# An antibody Fv against a lactose/cellobiose transporter subunit

The starting design was an antibody Fv, a paired heavy-chain and light-chain variable domain, set against a mostly helical surface of subunit IIA of the PTS lactose/cellobiose transporter from Clostridium innocuum.

Target sequence: MDDEIVECSMDMILNAGNARNACFQALEKMKDFSFCEAAELLEQAKQNILKSHQAHTGYMQKSIQQEQNEYCVLFAHAQDTLMTINTEINLTGYMMDIFRHYDERIRQLEAVIEKG

Starting design: VH: EVKLHQSGAELVNPGASVKISCKAPGYTSDIYINEWVKQRPGHGLEWIGEIFPLLDVINYNEKFKDKATFTADTSSNTAYMQLSSLTSDDSAVYYCAKGLFKYWGQGTTVTVSS VL: DIELTQSPSSMYASLGERVTITCKASQDVKKRFNWFQQKPGKSPKTLIYHANERMDGVPSRFSGSGSGQDYSLIISSLEFEDMGIYYCLQYRYVPDTFGGGTKLELK

Computed backbone of the complex, before any changes:
């Protein structure tokens, strides 16, 4: 077991963590109905999780080609972290679509009620 | 991504009426405020009025209250504007918009022959 | 009726330049306020709604700001595709009203 799997695992965790931070910031903006800013932050989260996925896929392809199948606790943790945060990002995307739709309806009702 | 489809161009005689349609594709239960706008070539935009079928609200620009009539068919997600007693001043491009002007139709050119 | 005074009425700008278009309402319109673009022979395309919310698919170089009576549209770095006429509109008071437009041309 060499430094390559440790570096890959740390890279996966770092990029997934950055993605989660951006995703949580997007959720905070959604609470204030700031959907433009939320969408930008969610796109940042998607870019960071893509980096984590690329590291994971690259190592897995290399491991298969070299017929290396050793268990590494750090890599298992990195993989679990990546998949968990990827799920959080996907769910946040669906939540943003749902809440934008409701926000659109609420703004129309408010506009009609307020209109002088 | 919401694209509104308006009915086609109209060439009509003075005194006639036309009815312009505006349909939002997609969901069958779409409930939007429907806005209508007039644009003459090289001129600015004029708001004709709006219809909100959910609340049975219609607001007309006073300038157009005797010219335009709004209806809607919520089952087909289609709004209509009828223009009556047409004159050459009614020759324009007419737009529909939905969702507080977030989404616009492609426009319908009405030409009143003289 | 609410008057929207849009400035400038026309302008020339270079690629990459920061462009600011302003619109002043005669009364507080409480951010019931949109910006849209219209290219020759084309229908309007909304860029900014509710004063500062960018429509999906609109490039991030477009932003809106303002409240009360004073609103601005900002293009941070002009691109060739941004040429056209820009309009503001308010939907707080009947009748809804539009600005006179700003024609944006390449220098």
């Amino acid at each position: 077991m060499d430094d390559e799997i440790v570096e890959c695992s740390m890279d996966m965790i770092l990029n997934a963590g950055n993605a989660r931070n951006a995703c949580f910031q997007a959720l905070e903006k959604m609470k204030d109905f700031s959907f433009c800013e939320a969408a930008e932050l969610l796109e940042q989260a998607k870019q960071n999780i893509l980096k984590s996925h690329q590291a994971h896929t690259g190592y897995m392809q290399k491991s298969i080609q070299q017929e290396q199948n050793e268990y590494c606790v750090l890599f298992a943790h990195a993989q679990d972290t990546l998949m968990t945060i990827n799920t959080e990002i996907n769910l946040t995307g669906y939540m943003m679509d749902i809440f934008r739709h409701y926000d659109e309806r609420i703004r129309q009702l408010e506009a009609v009620i307020e209109k002088g | 991504e919401v694209k509104l489809h308006q009915s086609g161009a109209e060439l009509v005689n003075p005194g006639a009426s036309v009815k312009i349609s505006c349909k939002a594709p997609g969901y069958t239960s779409d409930i939007y405020i429907n806005e209508w706008v007039k644009q003459r070539p090289g001129h600015g935009l004029e708001w004709i009025g709006e219809i909100f079928p959910l609340l049975d609200v219609i607001n007309y620009n006073e300038k157009f209250k005797d010219k335009a009539t709004f209806t809607a068919d919520t089952s087909s997600n289609t709004a209509y504007m009828q223009l009556s007693s047409l004159t050459s001043d009614d020759s324009a491009v007419y737009y529909c918009a939905k969702g507080l002007f977030k989404y616009w139709g492609q426009g319908t050119t009405v030409t009143v022959s003289s | 009726d609410i008057e929207l005074t849009q400035s400038p009425s026309s302008m020339y700008a270079s690629l990459g330049e920061r462009v600011t278009i302003t619109c002043k309402a005669s009364q507080d319109v409480k951010k019931r306020f949109n910006w849209f673009q219209q290219k020759p022979g084309k229908s309007p395309k909304t860029l900014i709604y509710h004063a500062n919310e960018r429509m999906d698919g609109v490039p991030s170089r477009f932003s809106g700001s303002g409240s009360g009576q004073d609103y601005s549209l900002i293009i941070s770095s002009l691109e060739f595709e941004d040429m056209g006429i820009y309009y503001c509109l308010q939907y707080r008071y009947v009748p809804d009203t539009f600005g006179g437009g700003t024609k944006l041309e390449l220098k």

Residues are numbered sequentially along each chain, not by an antibody scheme. All structures and binding outcomes here were predicted by computer, not measured.

Heavy-chain Ile33, Phe52, Leu55, Val57 and Leu100 covered the target's helix from Arg107 to Val112. Charged pairs surrounded this patch, including heavy-chain Lys102 with target Glu104, and heavy-chain Glu50 and light-chain Asp96 with target Lys115. The light chain's second binding loop, CDR-L2, reached toward target Cys36, Glu40 and Arg100. Each mutant was compared with the working design, the best found up to that point.

## The light-chain rim and the central helix

For the mutant with light-chain Arg92 to Met, predicted affinity held steady. Arginine had packed against target Glu114 and hydrogen-bonded to its backbone. Methionine preserved the packing and made a backbone-to-backbone bond with target Gly116, so the positive charge seemed dispensable.

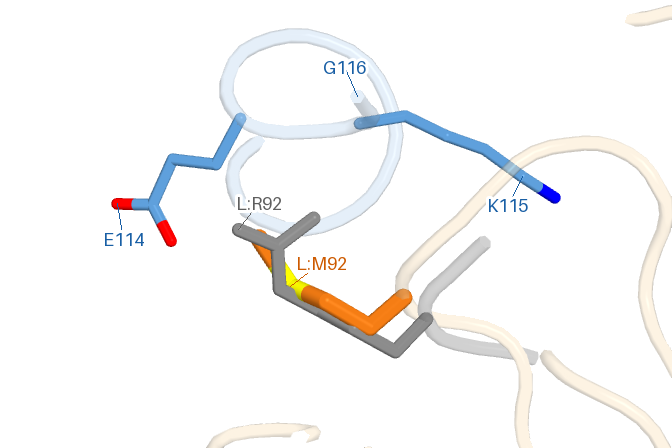
Light-chain Arg92 to Met near target Glu114, Lys115 and Gly116, with the old side chain gray, the new one orange and the target's residues blue. These views use one predicted model apiece and draw its polar contacts as dashes; the description keeps to bonds found in a majority of the models.

With light-chain Glu53 to Asp, the binder was predicted to bind equally well. The shorter acid retained the salt bridge to target Arg107 but gave up a hydrogen bond to the backbone of target Cys36, apparently at little cost.

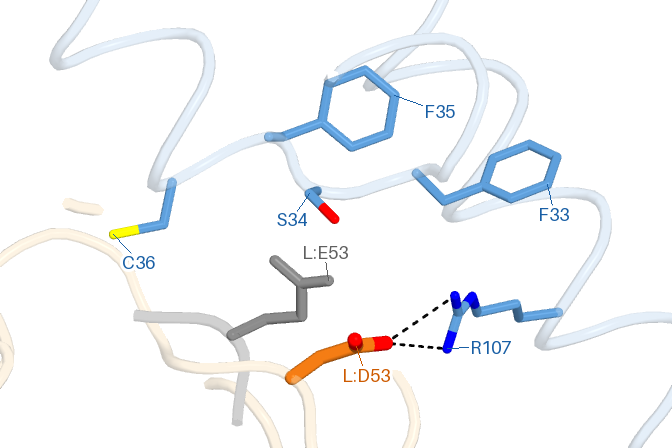
Light-chain Glu53 to Asp near target Phe33, Ser34, Phe35, Cys36 and Arg107.

Heavy-chain Leu100 to Ile brought no predicted change from the working design. Leucine had lain against target Arg107, Gln108 and Ala111, whereas isoleucine, which branches closer to the backbone, packed only against Gln108.

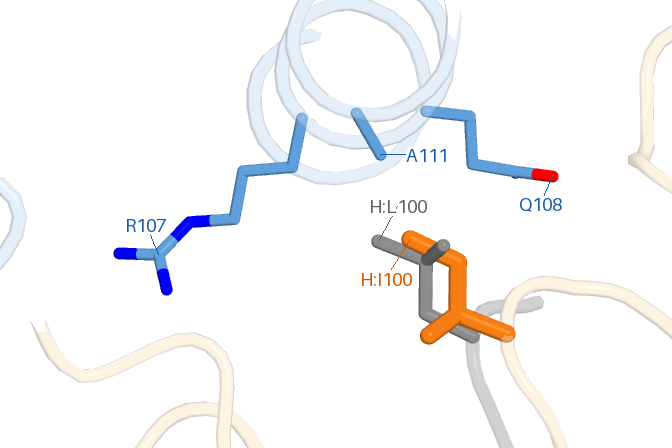
Heavy-chain Leu100 to Ile beside target Arg107, Gln108 and Ala111.

Taken together, light-chain Arg54 to Lys and Asp56 to Glu appeared binding-neutral in the model. Lysine reproduced arginine's packing on target Cys36 and its salt bridge to Glu40. Glu56 lost aspartate's salt bridge to target Arg100, suggesting that this pair was not essential.

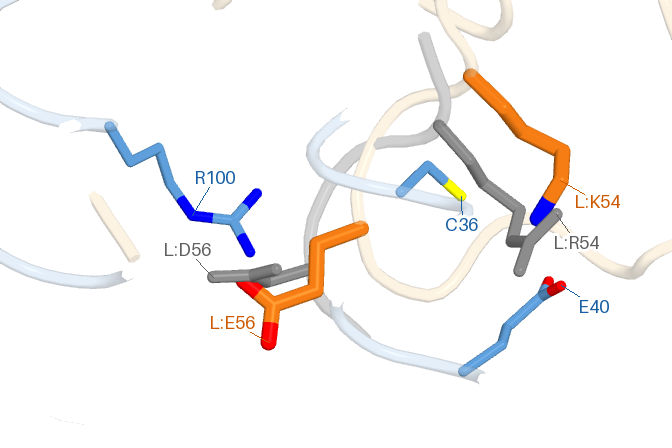
Light-chain Arg54 to Lys and Asp56 to Glu near target Cys36, Glu40 and Arg100.

Changing light-chain Arg32 to Leu left the predicted grip as it was. The salt bridge to target Glu114 disappeared, and leucine only grazed that residue. Salt bridges near solvent often contribute little, because water satisfies the separated charges nearly as well.

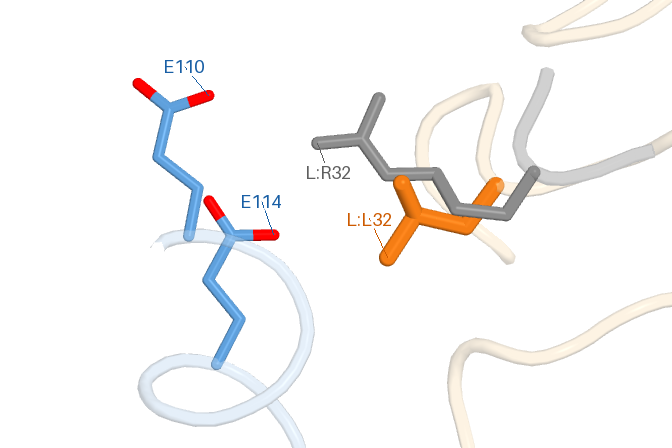
Light-chain Arg32 to Leu near target Glu110 and Glu114.

For heavy-chain Leu100 to Val, computed affinity stayed level. Like isoleucine, valine held on to target Gln108 while losing Arg107 and Ala111. New contacts elsewhere, heavy-chain Phe52 with target Gln108 and light-chain Arg32 with target Glu110, may have compensated.

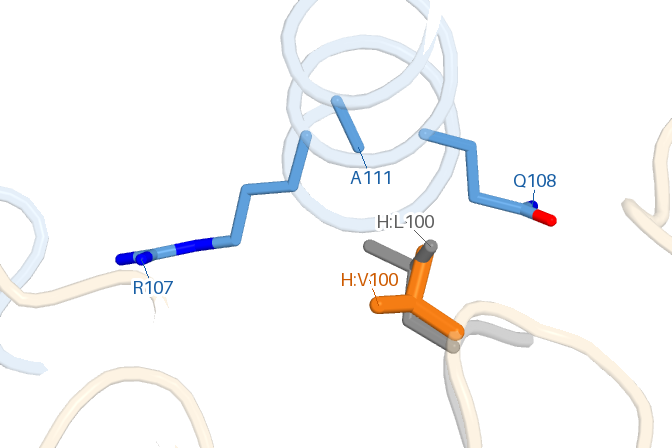
Heavy-chain Leu100 to Val beside target Arg107, Gln108 and Ala111.

The mutant carrying light-chain Arg32 to His was expected to bind about as well as the working design. Histidine merely brushed target Ala111 and Glu114, further evidence that the original salt bridge was expendable.

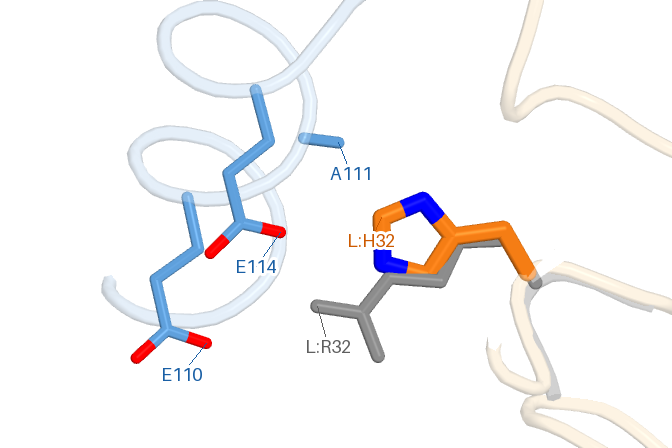
Light-chain Arg32 to His near target Glu110, Ala111 and Glu114.

Light-chain Arg54 to Lys, now made alone, registered no change in predicted binding. Lysine again rested on target Cys36, but this time lacked the salt bridge to Glu40. That pairing could evidently come and go without much effect.

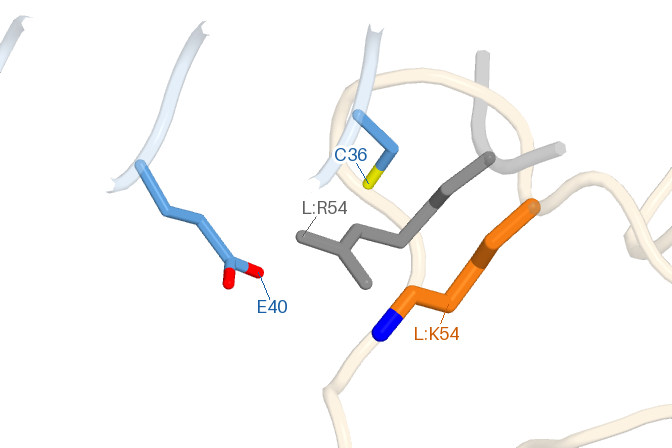
Light-chain Arg54 to Lys beside target Cys36 and Glu40.

As a pair, heavy-chain Gly99 to Pro and Leu100 to Ser appeared to disfavor binding in the model. Proline packed on target Gln108, which glycine had scarcely reached, but serine surrendered leucine's packing and only skimmed Ala111. Heavy-chain Leu55 and light-chain Tyr91 also lost their packing on the helix. The small polar serine may have left the patch underfilled, or proline may have strained the loop; neither was tested alone. The working design remained the starting sequence.

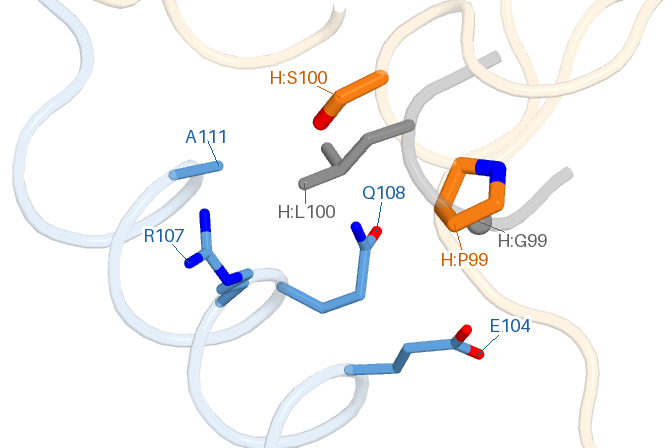
Heavy-chain Gly99 to Pro and Leu100 to Ser near target Glu104, Arg107, Gln108 and Ala111.

## Around the target's C-terminal end

The binder was next altered by light-chain Arg54 to His and Arg92 to Ala, and its modelled grip stayed about the same. His54 lost the salt bridge to target Glu40 and kept only a faint touch on Cys36. Ala92 gave up target Glu114 but bonded to Gly116 backbone to backbone, as methionine had. Neither arginine seemed essential.

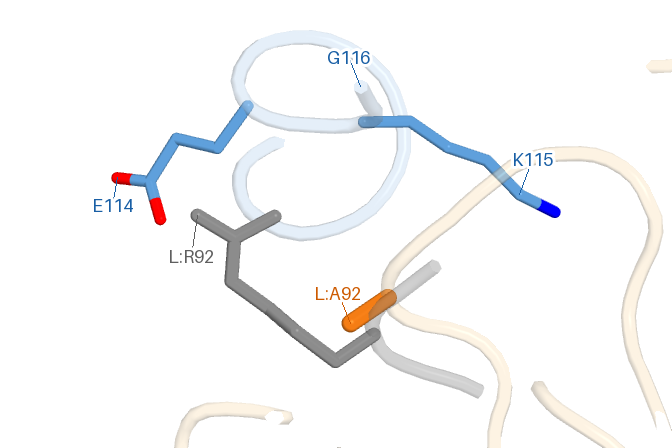
Light-chain Arg92 to Ala near target Glu114, Lys115 and Gly116.

With heavy-chain Asn59 to Arg, predicted affinity was essentially unchanged. Asparagine had hardly met target Lys115, while the longer arginine hydrogen-bonded to the backbone of target Val112. Placing a positive charge near Lys115 may have offset the new bond.

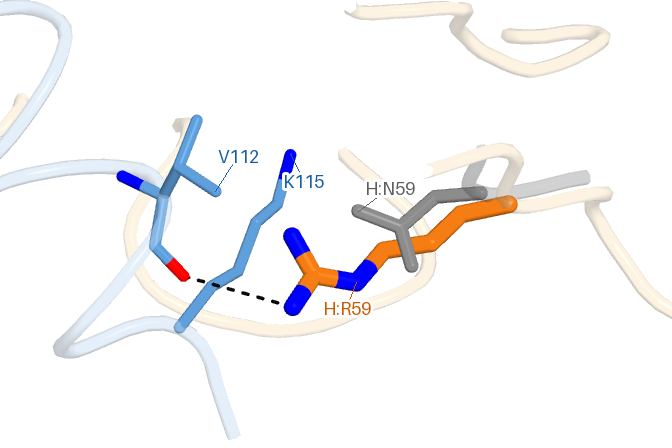
Heavy-chain Asn59 to Arg near target Val112 and Lys115.

After light-chain Arg32 to Thr, the binder was predicted to bind equally well. Threonine made no lasting target contact, so the salt bridge to Glu114 had now been removed by hydrophobic, aromatic and small polar residues without evident penalty.

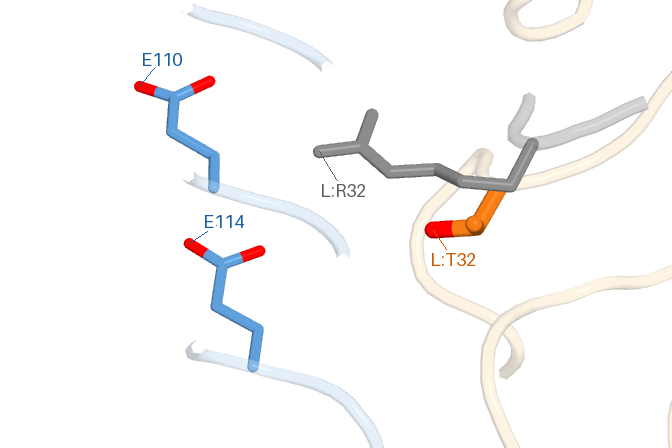
Light-chain Arg32 to Thr near target Glu110 and Glu114.

Light-chain Val94 to Gln was a predicted improvement and entered the working design. Both side chains packed against target Lys115, though a polar amide may suit that charged neighborhood better. Elsewhere, light-chain Arg32 gained a salt bridge to target Glu110, and light-chain Glu53 exchanged its bridge to Arg107 for a hydrogen bond to the Phe35 backbone. Heavy-chain Leu55 and light-chain Tyr91 lost packing. These mixed shifts did not clearly explain the gain.

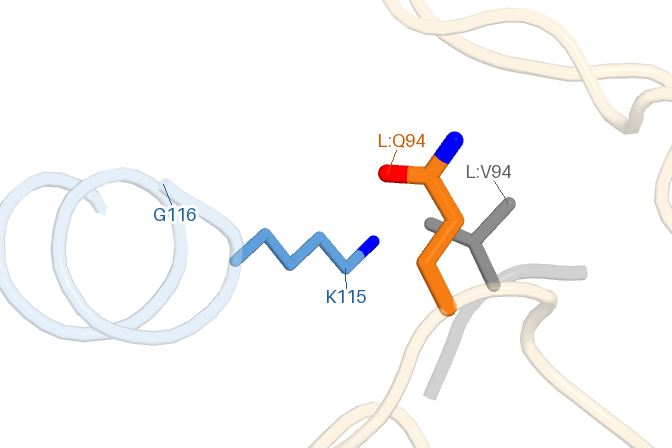
Light-chain Val94 to Gln beside target Lys115 and Gly116.

## The heavy-chain edge and the first two light-chain loops

Taken on its own, heavy-chain Tyr32 to Arg appeared neutral for predicted binding. Tyrosine had hydrogen-bonded to target Glu104 and packed against it and Gln108. Arginine kept only the Gln108 packing and formed no salt bridge, a reminder that nearby opposite charges do not always pair.

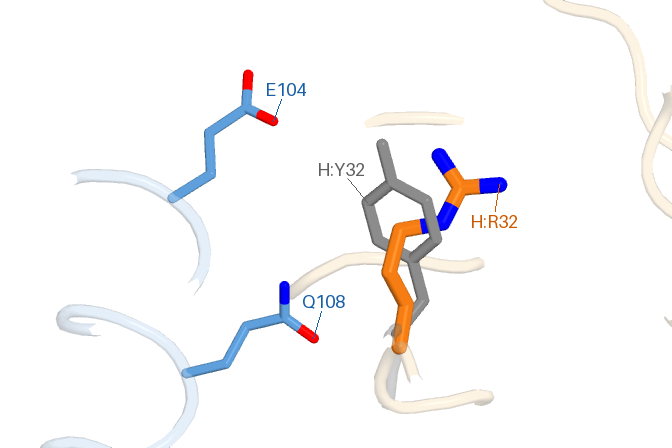
Heavy-chain Tyr32 to Arg near target Glu104 and Gln108.

Changing light-chain Asp56 to Leu tightened the predicted grip, and the replacement was carried forward. Aspartate's salt bridge to target Arg100 gave way to packing against both Arg100 and Cys36. Cysteine and the hydrocarbon stretch of arginine offer a nonpolar surface, which leucine plausibly covered better. This would also fit the neutral mutant containing Glu56, which dropped the bridge without gaining that packing. Elsewhere, heavy-chain Tyr103 engaged target Glu104, while heavy-chain Glu50 and Val57 lost some packing and light-chain Glu53 lost its bond to target Phe35.

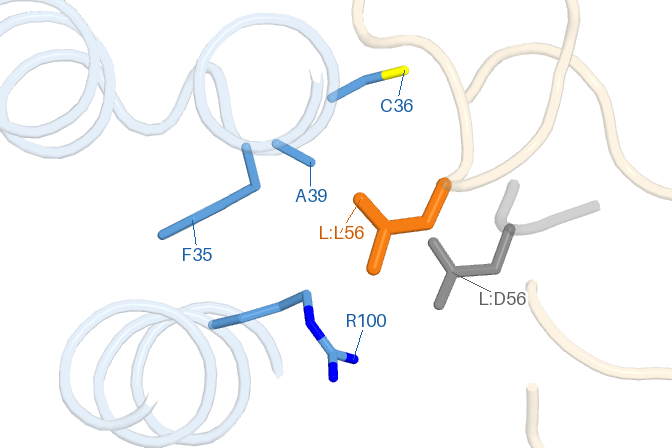
Light-chain Asp56 to Leu near target Phe35, Cys36, Ala39 and Arg100.

For light-chain His50 to Tyr, computed affinity held steady. Histidine had both packed against target Arg107 and hydrogen-bonded to it. Tyrosine kept just the packing, suggesting that a ring against the arginine was sufficient.

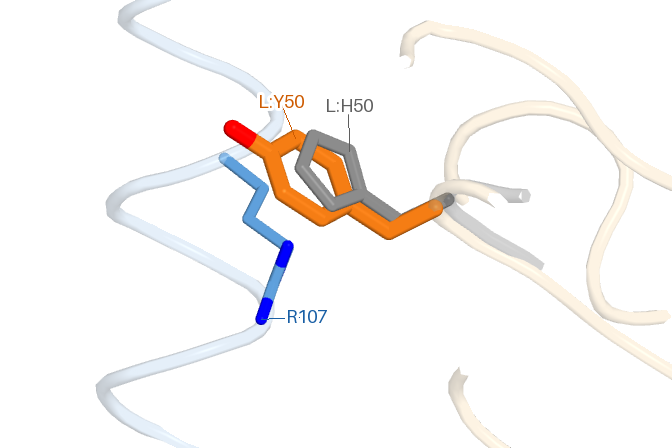
Light-chain His50 to Tyr beside target Arg107.

With light-chain Lys30 to Arg, the binder was expected to bind no differently. Neither side chain made a stable contact with the target, and the charge was conserved.

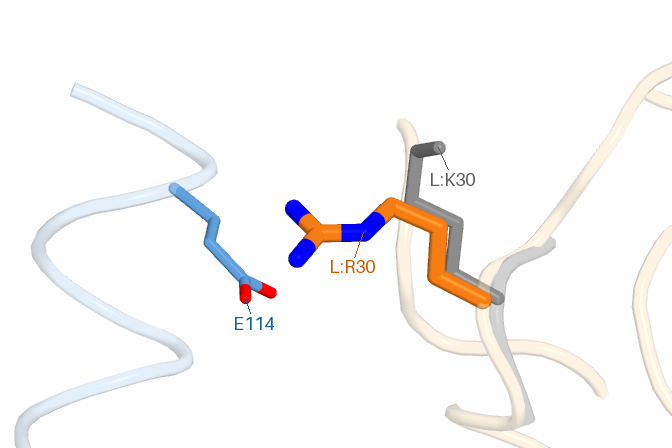
Light-chain Lys30 to Arg, shown with target Glu114.

Light-chain Asn52 to Ser together with Glu53 to Gln improved on the working design in the prediction, and both were kept. Position 52 had no persistent target contact before or after. Glu53 by now only brushed target Asp32, Phe33, Ser34 and Arg107, whereas glutamine hydrogen-bonded to the Asp32 backbone. An amide can donate a hydrogen bond and avoids repelling a nearby acid, which offers a plausible explanation, but the two replacements were never separated.

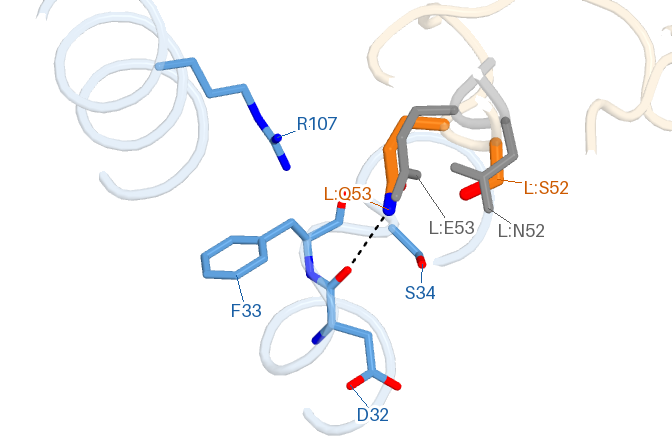
Light-chain Asn52 to Ser and Glu53 to Gln near target Asp32, Phe33, Ser34 and Arg107.

## The whole interface

The best design overall carried light-chain Asn52 to Ser, Glu53 to Gln, Asp56 to Leu and Val94 to Gln, with the heavy chain unchanged. It was predicted to bind far better than the starting design, and its interface was modelled with confidence.

Final design: VH: EVKLHQSGAELVNPGASVKISCKAPGYTSDIYINEWVKQRPGHGLEWIGEIFPLLDVINYNEKFKDKATFTADTSSNTAYMQLSSLTSDDSAVYYCAKGLFKYWGQGTTVTVSS VL: DIELTQSPSSMYASLGERVTITCKASQDVKKRFNWFQQKPGKSPKTLIYHASQRMLGVPSRFSGSGSGQDYSLIISSLEFEDMGIYYCLQYRYQPDTFGGGTKLELK

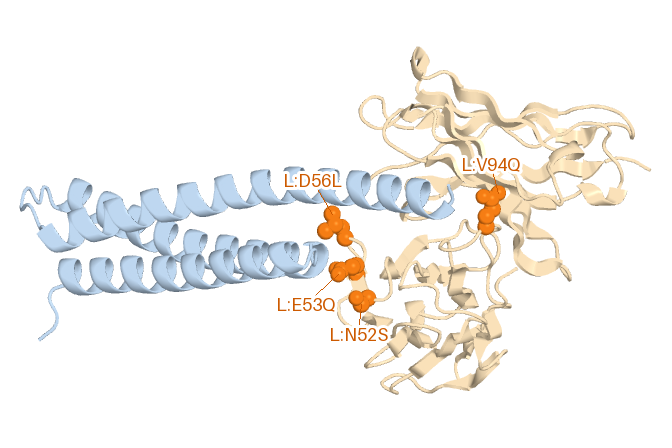
The final complex, with the target pale blue, the binder pale orange and the side chains that differ from the start as orange spheres.

The predictions favored a hydrophobic center on the target's helix, with heavy-chain Ile33 on Gln108, Phe52 on Leu109 and Val112, and leucine, isoleucine or valine at position 100. Heavy-chain Tyr32, Lys102 and Tyr103 met target Glu104, while heavy-chain Glu50 and light-chain Asp96 paired with Lys115. Of these, only positions 32 and 100 were varied, so the importance of the others was inferred from the structures.

On the light chain, the predictions favored leucine at 56 against target Cys36 and Arg100, and glutamine at 53 near the Asp32 backbone, in company with Ser52. They also favored glutamine at 94, although it was not among the final design's clear contacts. Either histidine or tyrosine at 50 suited target Arg107, and positions 32, 54 and 92 tolerated losing their arginines. The combination to avoid was proline at heavy-chain 99 with serine at 100. At the rim, the predictions gave little reason to protect every salt bridge, and favored nonpolar packing or a neutral hydrogen-bond donor where acids had faced the target's Asp32 to Cys36 stretch and Arg100.